# Mutating a helical minibinder against a CheW-like domain

The starting design is a minibinder of 63 residues whose three helices sit against a CheW-like domain-containing protein from Cyanobacteriota. All structures and effects described here come from computation, not from experiment.

Target sequence: MDNSVLTLTTTRRGEIAPPNLGESYLKFEVGQGTQVGLPMRQVQEVMVLQPRYLTPIPNMMPGLLGLMHRRSKVLWVIDLAMLLDVGRLDYSPQQYDIVILRTGSIAVAAAVKRVDGIAWALPDTLQPVPSHVTKGLIPYSRACILQAQDVIFMLDGEAILQAPLLQHS

Starting design: MASEVTDLFDAMDEKGLDLASVLDELKDFVEEKQKNKKGPVTPKDIIDFLAEVVERYEQAQNQ

This is the structural model for those sequences.
């Protein structure tokens, strides 16, 4: 951990800037206790979706829950825990916690267990993903943050948006 | 087929269709087909239905 918190920084315009906290990310939980993060630049929106507004589509790829309408777009809703092979959502939840992620013009709604909030990470706190994690995490995780008793997997939103379940039928 | 479905909805939005209403129609179609058909609803059934919705709205706009 560097000591940047004790050092004032300046902007390119010469103004005094607040200490650099690193990149902001959305922290949330998938499956049974898997903590993950997504850079805020890849988060379009966080919302709650009532089940009646999810249009289920049967017999598609596993992990595709159905379709939702938001802001003049129709998006696939995916069970992110299933994509990452860390579990699945309850069969008939009271509500869906949704993270809409986007890169460029492509977006998807990820249904998750719980959204925890926004946090910050300096680049030098990011570690390579350990090789012993669940195989489903590896293609979609860019790094991890090791805390005292927890691991936060920093997800790659572009990789998620390119997942085969969204590209093939 | 996943990308085909969202492409069709993007096309519908460009034509001015009410996407929430189209989703309601799709939901009704899926529910009816599951009740009356002995086989599963397929991705082709979904694509065909959405294509027919586009065609119907285009015909209504041309009258």

In binder helix 1, Ala2, Val5 and Phe9 cover a hydrophobic patch formed by target Leu67, Val74, Trp76 and Leu166, while Asp10 makes a salt bridge with target Lys73. From helix 2, Leu19 lies against target Lys73 and Val74, and Leu23 against target Thr55, Leu67, His69 and Val74. Binder Leu26, Val30, Val41, Pro43 and Ile46 meet the target loop from Ile57 to Met60.

Each step mutates the parent, meaning the best design so far. Mutations always refer to the binder.

## Step 1: Thr6Val, Phe9Tyr, Ala20Ser and Val41Ser

For these four mutations, the model expects binding to fall sharply. In the parent, Phe9 rests on target Val74 and Val41 on target Pro58, while Thr6 and Ala20 make only glancing contact. The variant cannot be placed on the target reliably. Making two hydrophobic contacts more polar may be responsible, but the individual effects cannot be separated.

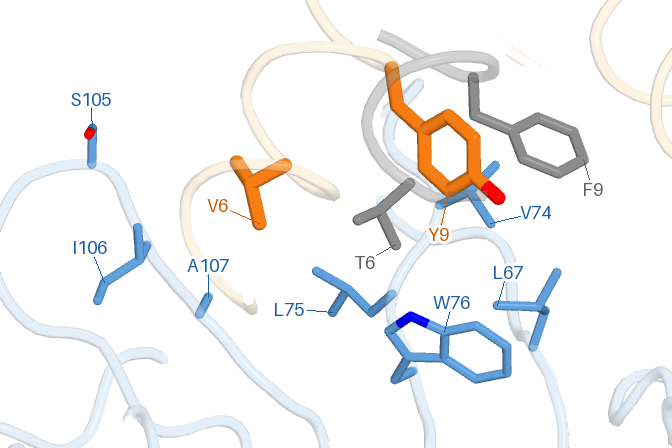
Phe9Tyr and Thr6Val near target Val74, Leu75 and Trp76, with old side chains in gray, new ones in orange and target residues in blue. Dashes in these pictures mark polar contacts in a single prediction; the text goes by what most predictions agree on, which may be fewer bonds.

## Step 2: Asp13Glu and Leu23Ser

What this variant does to predicted binding, relative to the parent, is reduce it greatly. Asp13 only grazes target Ser72, but Leu23 sits in the middle of the interface, against target Leu67 and Val74. No dependable binding mode emerges, plausibly because serine is too small and polar to cover that surface.

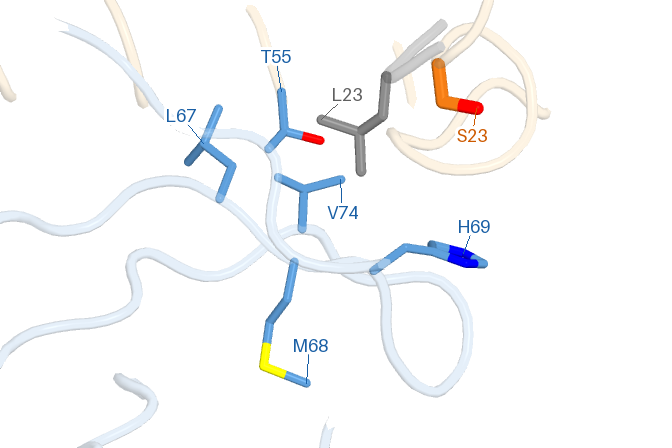
Leu23Ser, overlaid on the parent's pose, near target Thr55, Leu67, His69 and Val74.

## Step 3: Phe9Val and Leu23Phe

Against the parent, this pair likely loses heavily on predicted binding. Both original side chains touch target Val74; one now shrinks and the other grows, and the variant's position becomes uncertain. Since both replacements are hydrophobic, the result suggests that shape matters here as well.

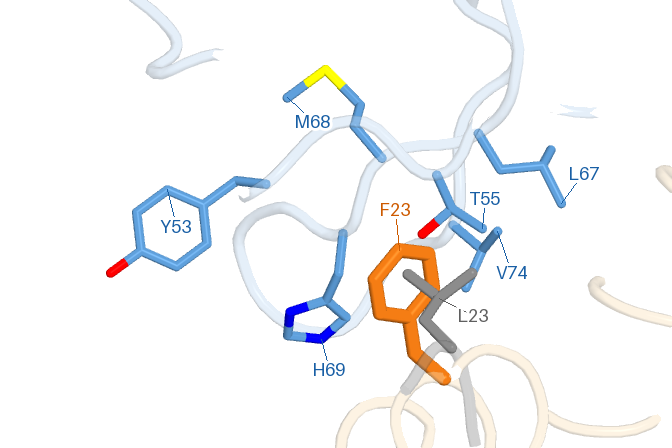
Leu23Phe beside target Thr55, Leu67, His69 and Val74.

## Step 4: Leu23Trp and Leu26Tyr

With these two mutations, binding is expected to drop steeply. The parent's Leu23 fits against the target's strands and its Leu26 against target Ile57. Two large aromatic rings may not fit where the leucines do, although there is no trustworthy structure to confirm crowding.

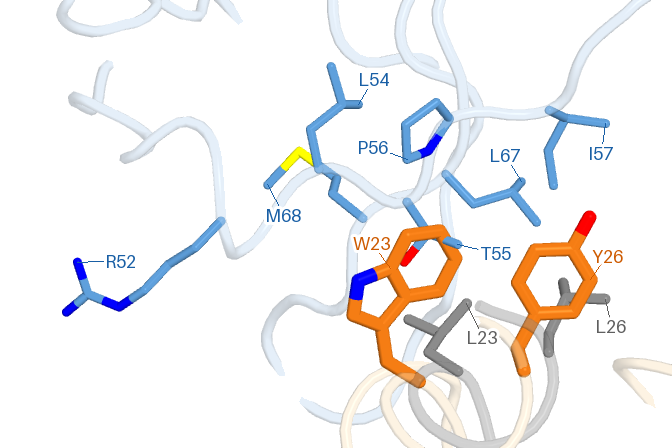
Leu23Trp and Leu26Tyr, overlaid on the parent's pose, near target Thr55, Ile57 and Leu67.

## Step 5: Ser3Leu and Leu19Trp

The predicted effect of this pair is a large loss of binding. In the parent, Ser3 brushes target Leu166 and Gln167, and Leu19 lies on target Lys73 and Val74. The variant finds no convincing placement, perhaps because tryptophan fits poorly in leucine's place. The starting design remains the parent.

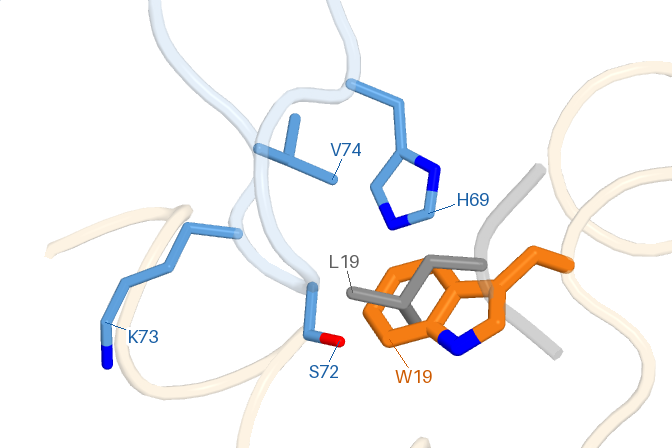
Leu19Trp beside target His69, Ser72, Lys73 and Val74.

## Step 6: Asp13Tyr and Pro40Ala

Against the parent, this pair likely wins on predicted binding. Where Asp13 hardly reaches target Ser72, Tyr13 packs against it, presumably because the ring offers this loop residue a broader surface. Position 40 stays at the fringe of target Asn59 before and after. The contacts point to the tyrosine, but neither mutation is tested alone. Both are carried forward.

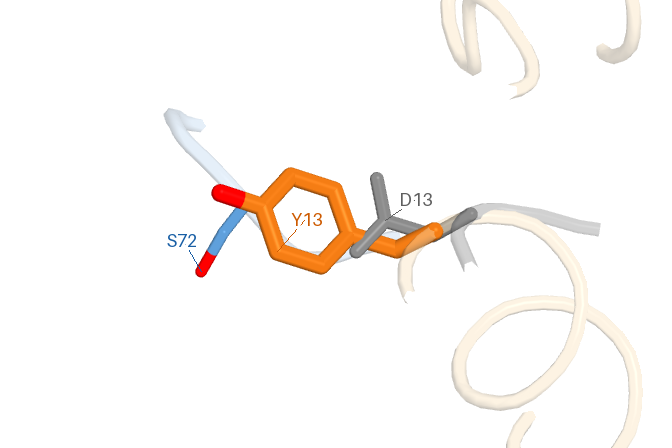
Asp13Tyr beside target Ser72.

## Step 7: Ser3Phe and Pro43Ala

For Ser3Phe with Pro43Ala, the model expects binding to rise. In the current parent, Ser3 makes a backbone hydrogen bond with target Leu166. Phe3 instead lies against target Ile106 and Leu166, nonpolar partners well suited to an aromatic ring. Position 43 remains peripheral.

Elsewhere, Thr6 gains contact with target Leu75, while Val5, Leu26 and Val30 lose theirs with target Leu67, Ile57 and Pro58, respectively. The new packing may outweigh these losses. Both mutations join the parent.

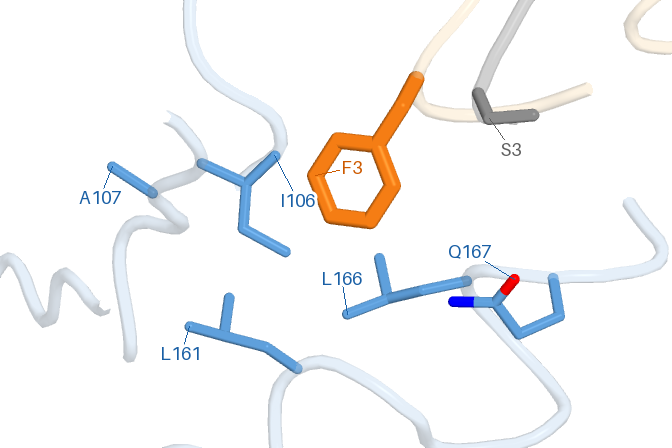
Ser3Phe near target Ile106, Leu161 and Leu166.

## Step 8: Phe3Met, Ala20Ile, Lys27Ile and Ile46Val

What these mutations do to modelled binding is weaken it severely. They remove the Phe3 ring from target Ile106 and Leu166 and shorten Ile46, which rests on target Ile57. They also put branched side chains where the parent only skims target His69 and Thr55. With no reliable complex to inspect, the cause stays unresolved.

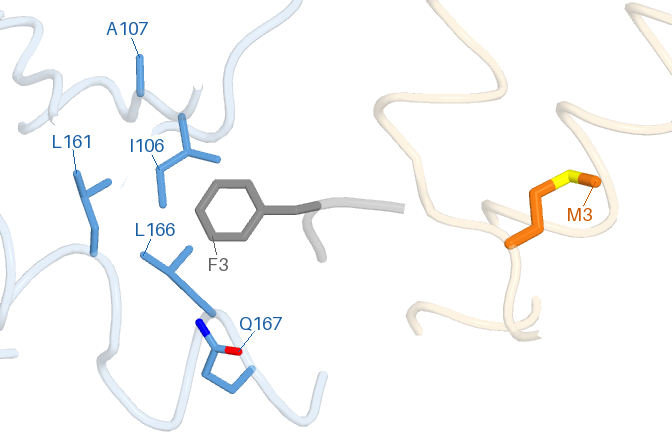
Phe3Met, overlaid on the parent's pose, near target Ile106 and Leu166.

## Step 9: Asp10Glu and Val41Ile

Against the parent, this pair likely ties on predicted binding. Glu10 keeps the salt bridge to target Lys73, though not the packing that Asp10 adds. Ile41 touches target Ile57 as valine does and gains a backbone hydrogen bond with target Asn59, while Ala40 loses its packing on that residue. Both substitutions preserve chemical character, which may explain the tie. Neither is kept.

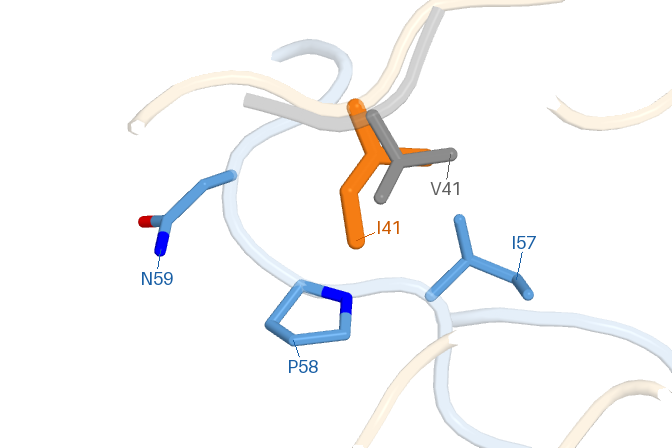
Val41Ile beside target Ile57, Pro58 and Asn59.

## Step 10: Asp10Leu and Tyr13Arg

Here the model expects binding to fall a long way. Leu10 makes no lasting contact, so the salt bridge to target Lys73 disappears, and Leu19 also loses touch with that lysine. Arg13 still packs on target Ser72 and adds a hydrogen bond to its backbone. Removing a negative charge and adding a positive one near a lysine probably costs more than this bond returns.

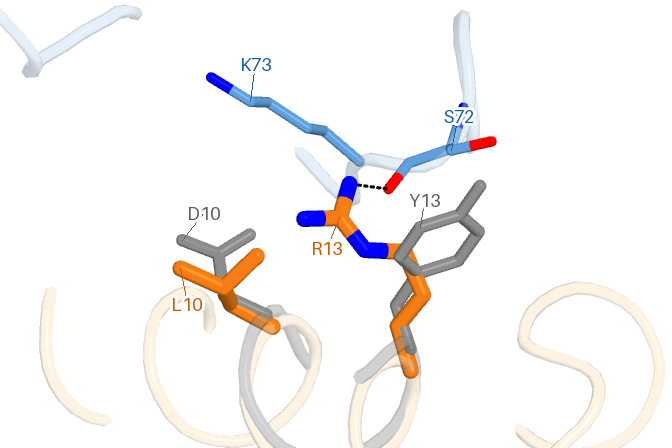
Tyr13Arg and Asp10Leu beside target Ser72 and Lys73.

## Step 11: Met1His, Ala2Trp, Leu19Asp and Thr42Tyr

The computed effect of this set is much weaker binding. Met1 and Thr42 are peripheral, but Ala2 sits against target Trp76 and Leu166, and Leu19 against target His69, Lys73 and Val74. The variant has no well-defined placement. Too much bulk at position 2 and a charge at position 19 are both plausible causes.

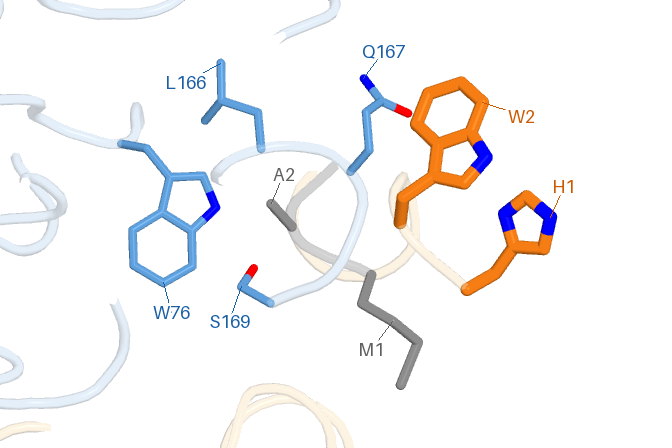
Ala2Trp and Met1His, overlaid on the parent's pose, near target Trp76, Leu166, Gln167 and Ser169.

## Step 12: Ala2Leu, Thr6Gln, Leu17Met and Ala20Asp

Compared with the parent, this set likely comes out ahead on predicted binding. Leu2 keeps alanine's contacts with target Trp76 and Leu166 and extends to the hydrophobic target residues Met61 and Leu64. Gln6 retains threonine's packing on target Leu75 and Trp76 and adds hydrogen bonds to the backbone of target Trp76 and Ala107, a role suited to its longer reach and amide group. Asp20 packs against and hydrogen-bonds to target His69, which alanine scarcely touches. Position 17 makes no steady contact in either form.

Elsewhere, Phe3 reaches target Val108, Lys27 meets target Pro56, and Gln34 hydrogen-bonds to the backbone of target Pro58, while Leu19 and Ala40 lose packing on target Lys73 and Asn59, respectively. No single mutation can take the credit, and all four are carried forward.

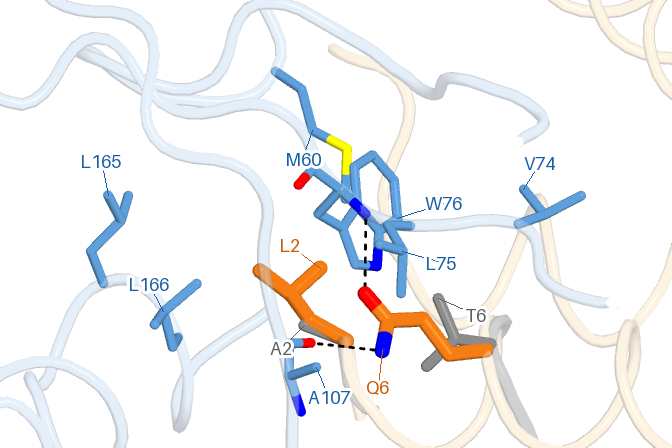
Ala2Leu and Thr6Gln near target Leu75, Trp76, Ala107 and Leu166.

## Step 13: Met1Lys and Thr42Ala

For this pair, the model expects binding to hold about level. Met1 rests on target Ser169, whereas Lys1 merely brushes target Gln167. Position 42 has only marginal contact with target Met60 either way. These loop positions appear to contribute little, and the parent is retained.

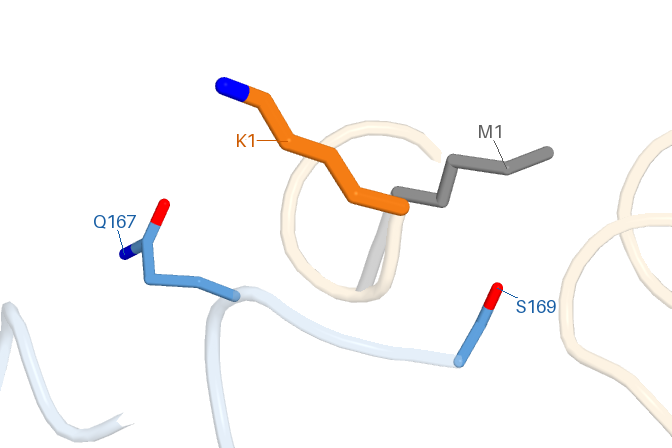
Met1Lys near target Gln167 and Ser169.

## Step 14: Leu19Glu and Leu23Tyr

What this variant does to predicted binding is reduce it. Glu19 gives up leucine's packing on target His69 and Val74, instead touching and hydrogen-bonding to target Ser72. Tyr23 stays on target Leu67 and Val74 and hydrogen-bonds to target Thr55 and the Leu67 backbone. Binder Ala40 and Val41 gain packing, but Phe3, Asp10 and Lys27 lose some. The added polar contacts seem not to replace the fit of the two leucines.

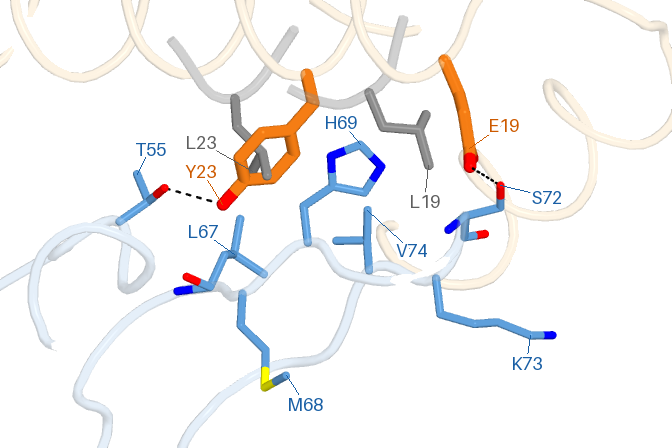
Leu23Tyr and Leu19Glu near target Thr55, Leu67, His69, Ser72 and Val74.

## Step 15: Gln6Lys and Tyr13Leu

Against the parent, this pair likely loses on modelled binding. Lys6 forfeits glutamine's packing and its hydrogen bonds to the backbone of target Trp76 and Ala107, and it brings a positive charge close to target Lys73. Leu13 still contacts target Ser72. Position 6 is therefore the more probable cause, though it is not tested alone.

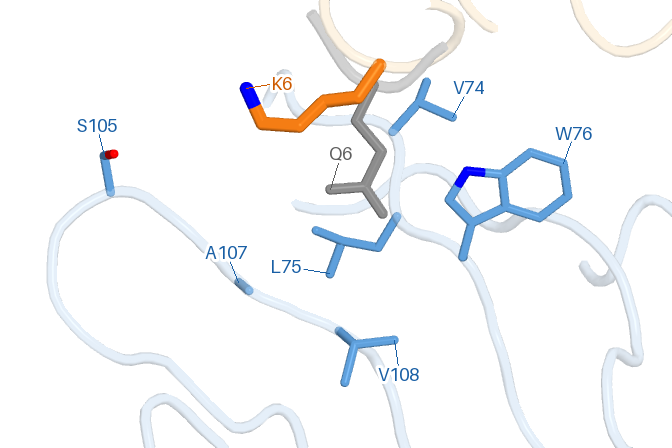
Gln6Lys near target Leu75, Trp76 and Ala107.

## Step 16: Val5Glu and Leu19Phe

For Val5Glu with Leu19Phe, binding is expected to fall sharply. Glu5 keeps valine's packing on target Trp76 and adds a hydrogen bond, while Phe19 extends from target His69 and Val74 to Ser72 and Lys73. These local contacts do not explain the loss. It may arise elsewhere, as Leu2 leaves target Met61 and Leu64 and Phe3 leaves target Val108, or from placing a charge against a hydrophobic patch.

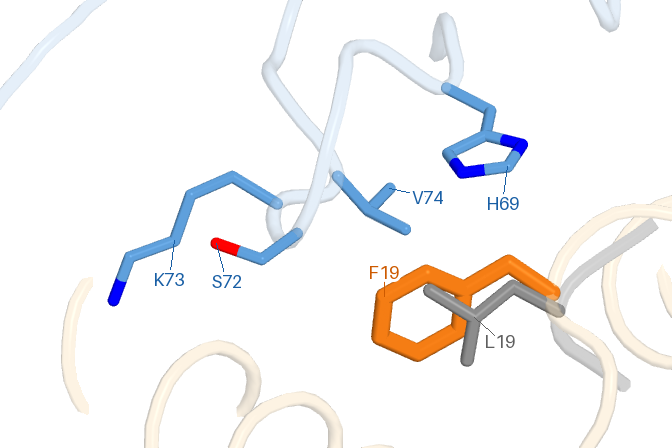
Leu19Phe beside target His69, Ser72, Lys73 and Val74.

## The resulting design

The best design is the one from step 12, which has a confidently modelled interface and is predicted to bind far better than the start. It carries Ala2Leu, Ser3Phe, Thr6Gln, Asp13Tyr, Leu17Met, Ala20Asp, Pro40Ala and Pro43Ala.

Final sequence: MLFEVQDLFDAMYEKGMDLDSVLDELKDFVEEKQKNKKGAVTAKDIIDFLAEVVERYEQAQNQ

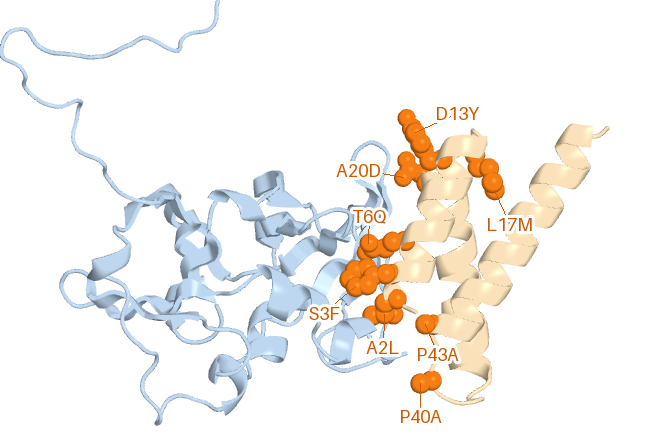
The whole final complex, with the target in pale blue, the binder in pale orange and side chains that differ from the start as orange spheres.

## What this target wants from a binder

The predictions favor hydrophobic side chains of well-matched size. Binder Leu2, Phe3 and Val5 cover the patch around target Trp76, Ile106 and Leu166; binder Phe9, Leu19 and Leu23 surround target Val74; and binder Val30 and Ile46 hold target Ile57. Alongside these, the favored design has glutamine at position 6 to bond with the target backbone, an acid at 10 for target Lys73, tyrosine at 13 against target Ser72, and aspartate at 20 for target His69. Positions 1 and 42 seem to matter less.

The predictions disfavor positive charge near target Lys73, loss of its salt bridge, and acids at positions 5 and 19. Every variant that replaces Leu19 or Leu23, whether with a polar or an aromatic residue, is predicted to bind worse, even when it gains hydrogen bonds. Because the mutations come in groups, each of these preferences is an inference from their combined effects.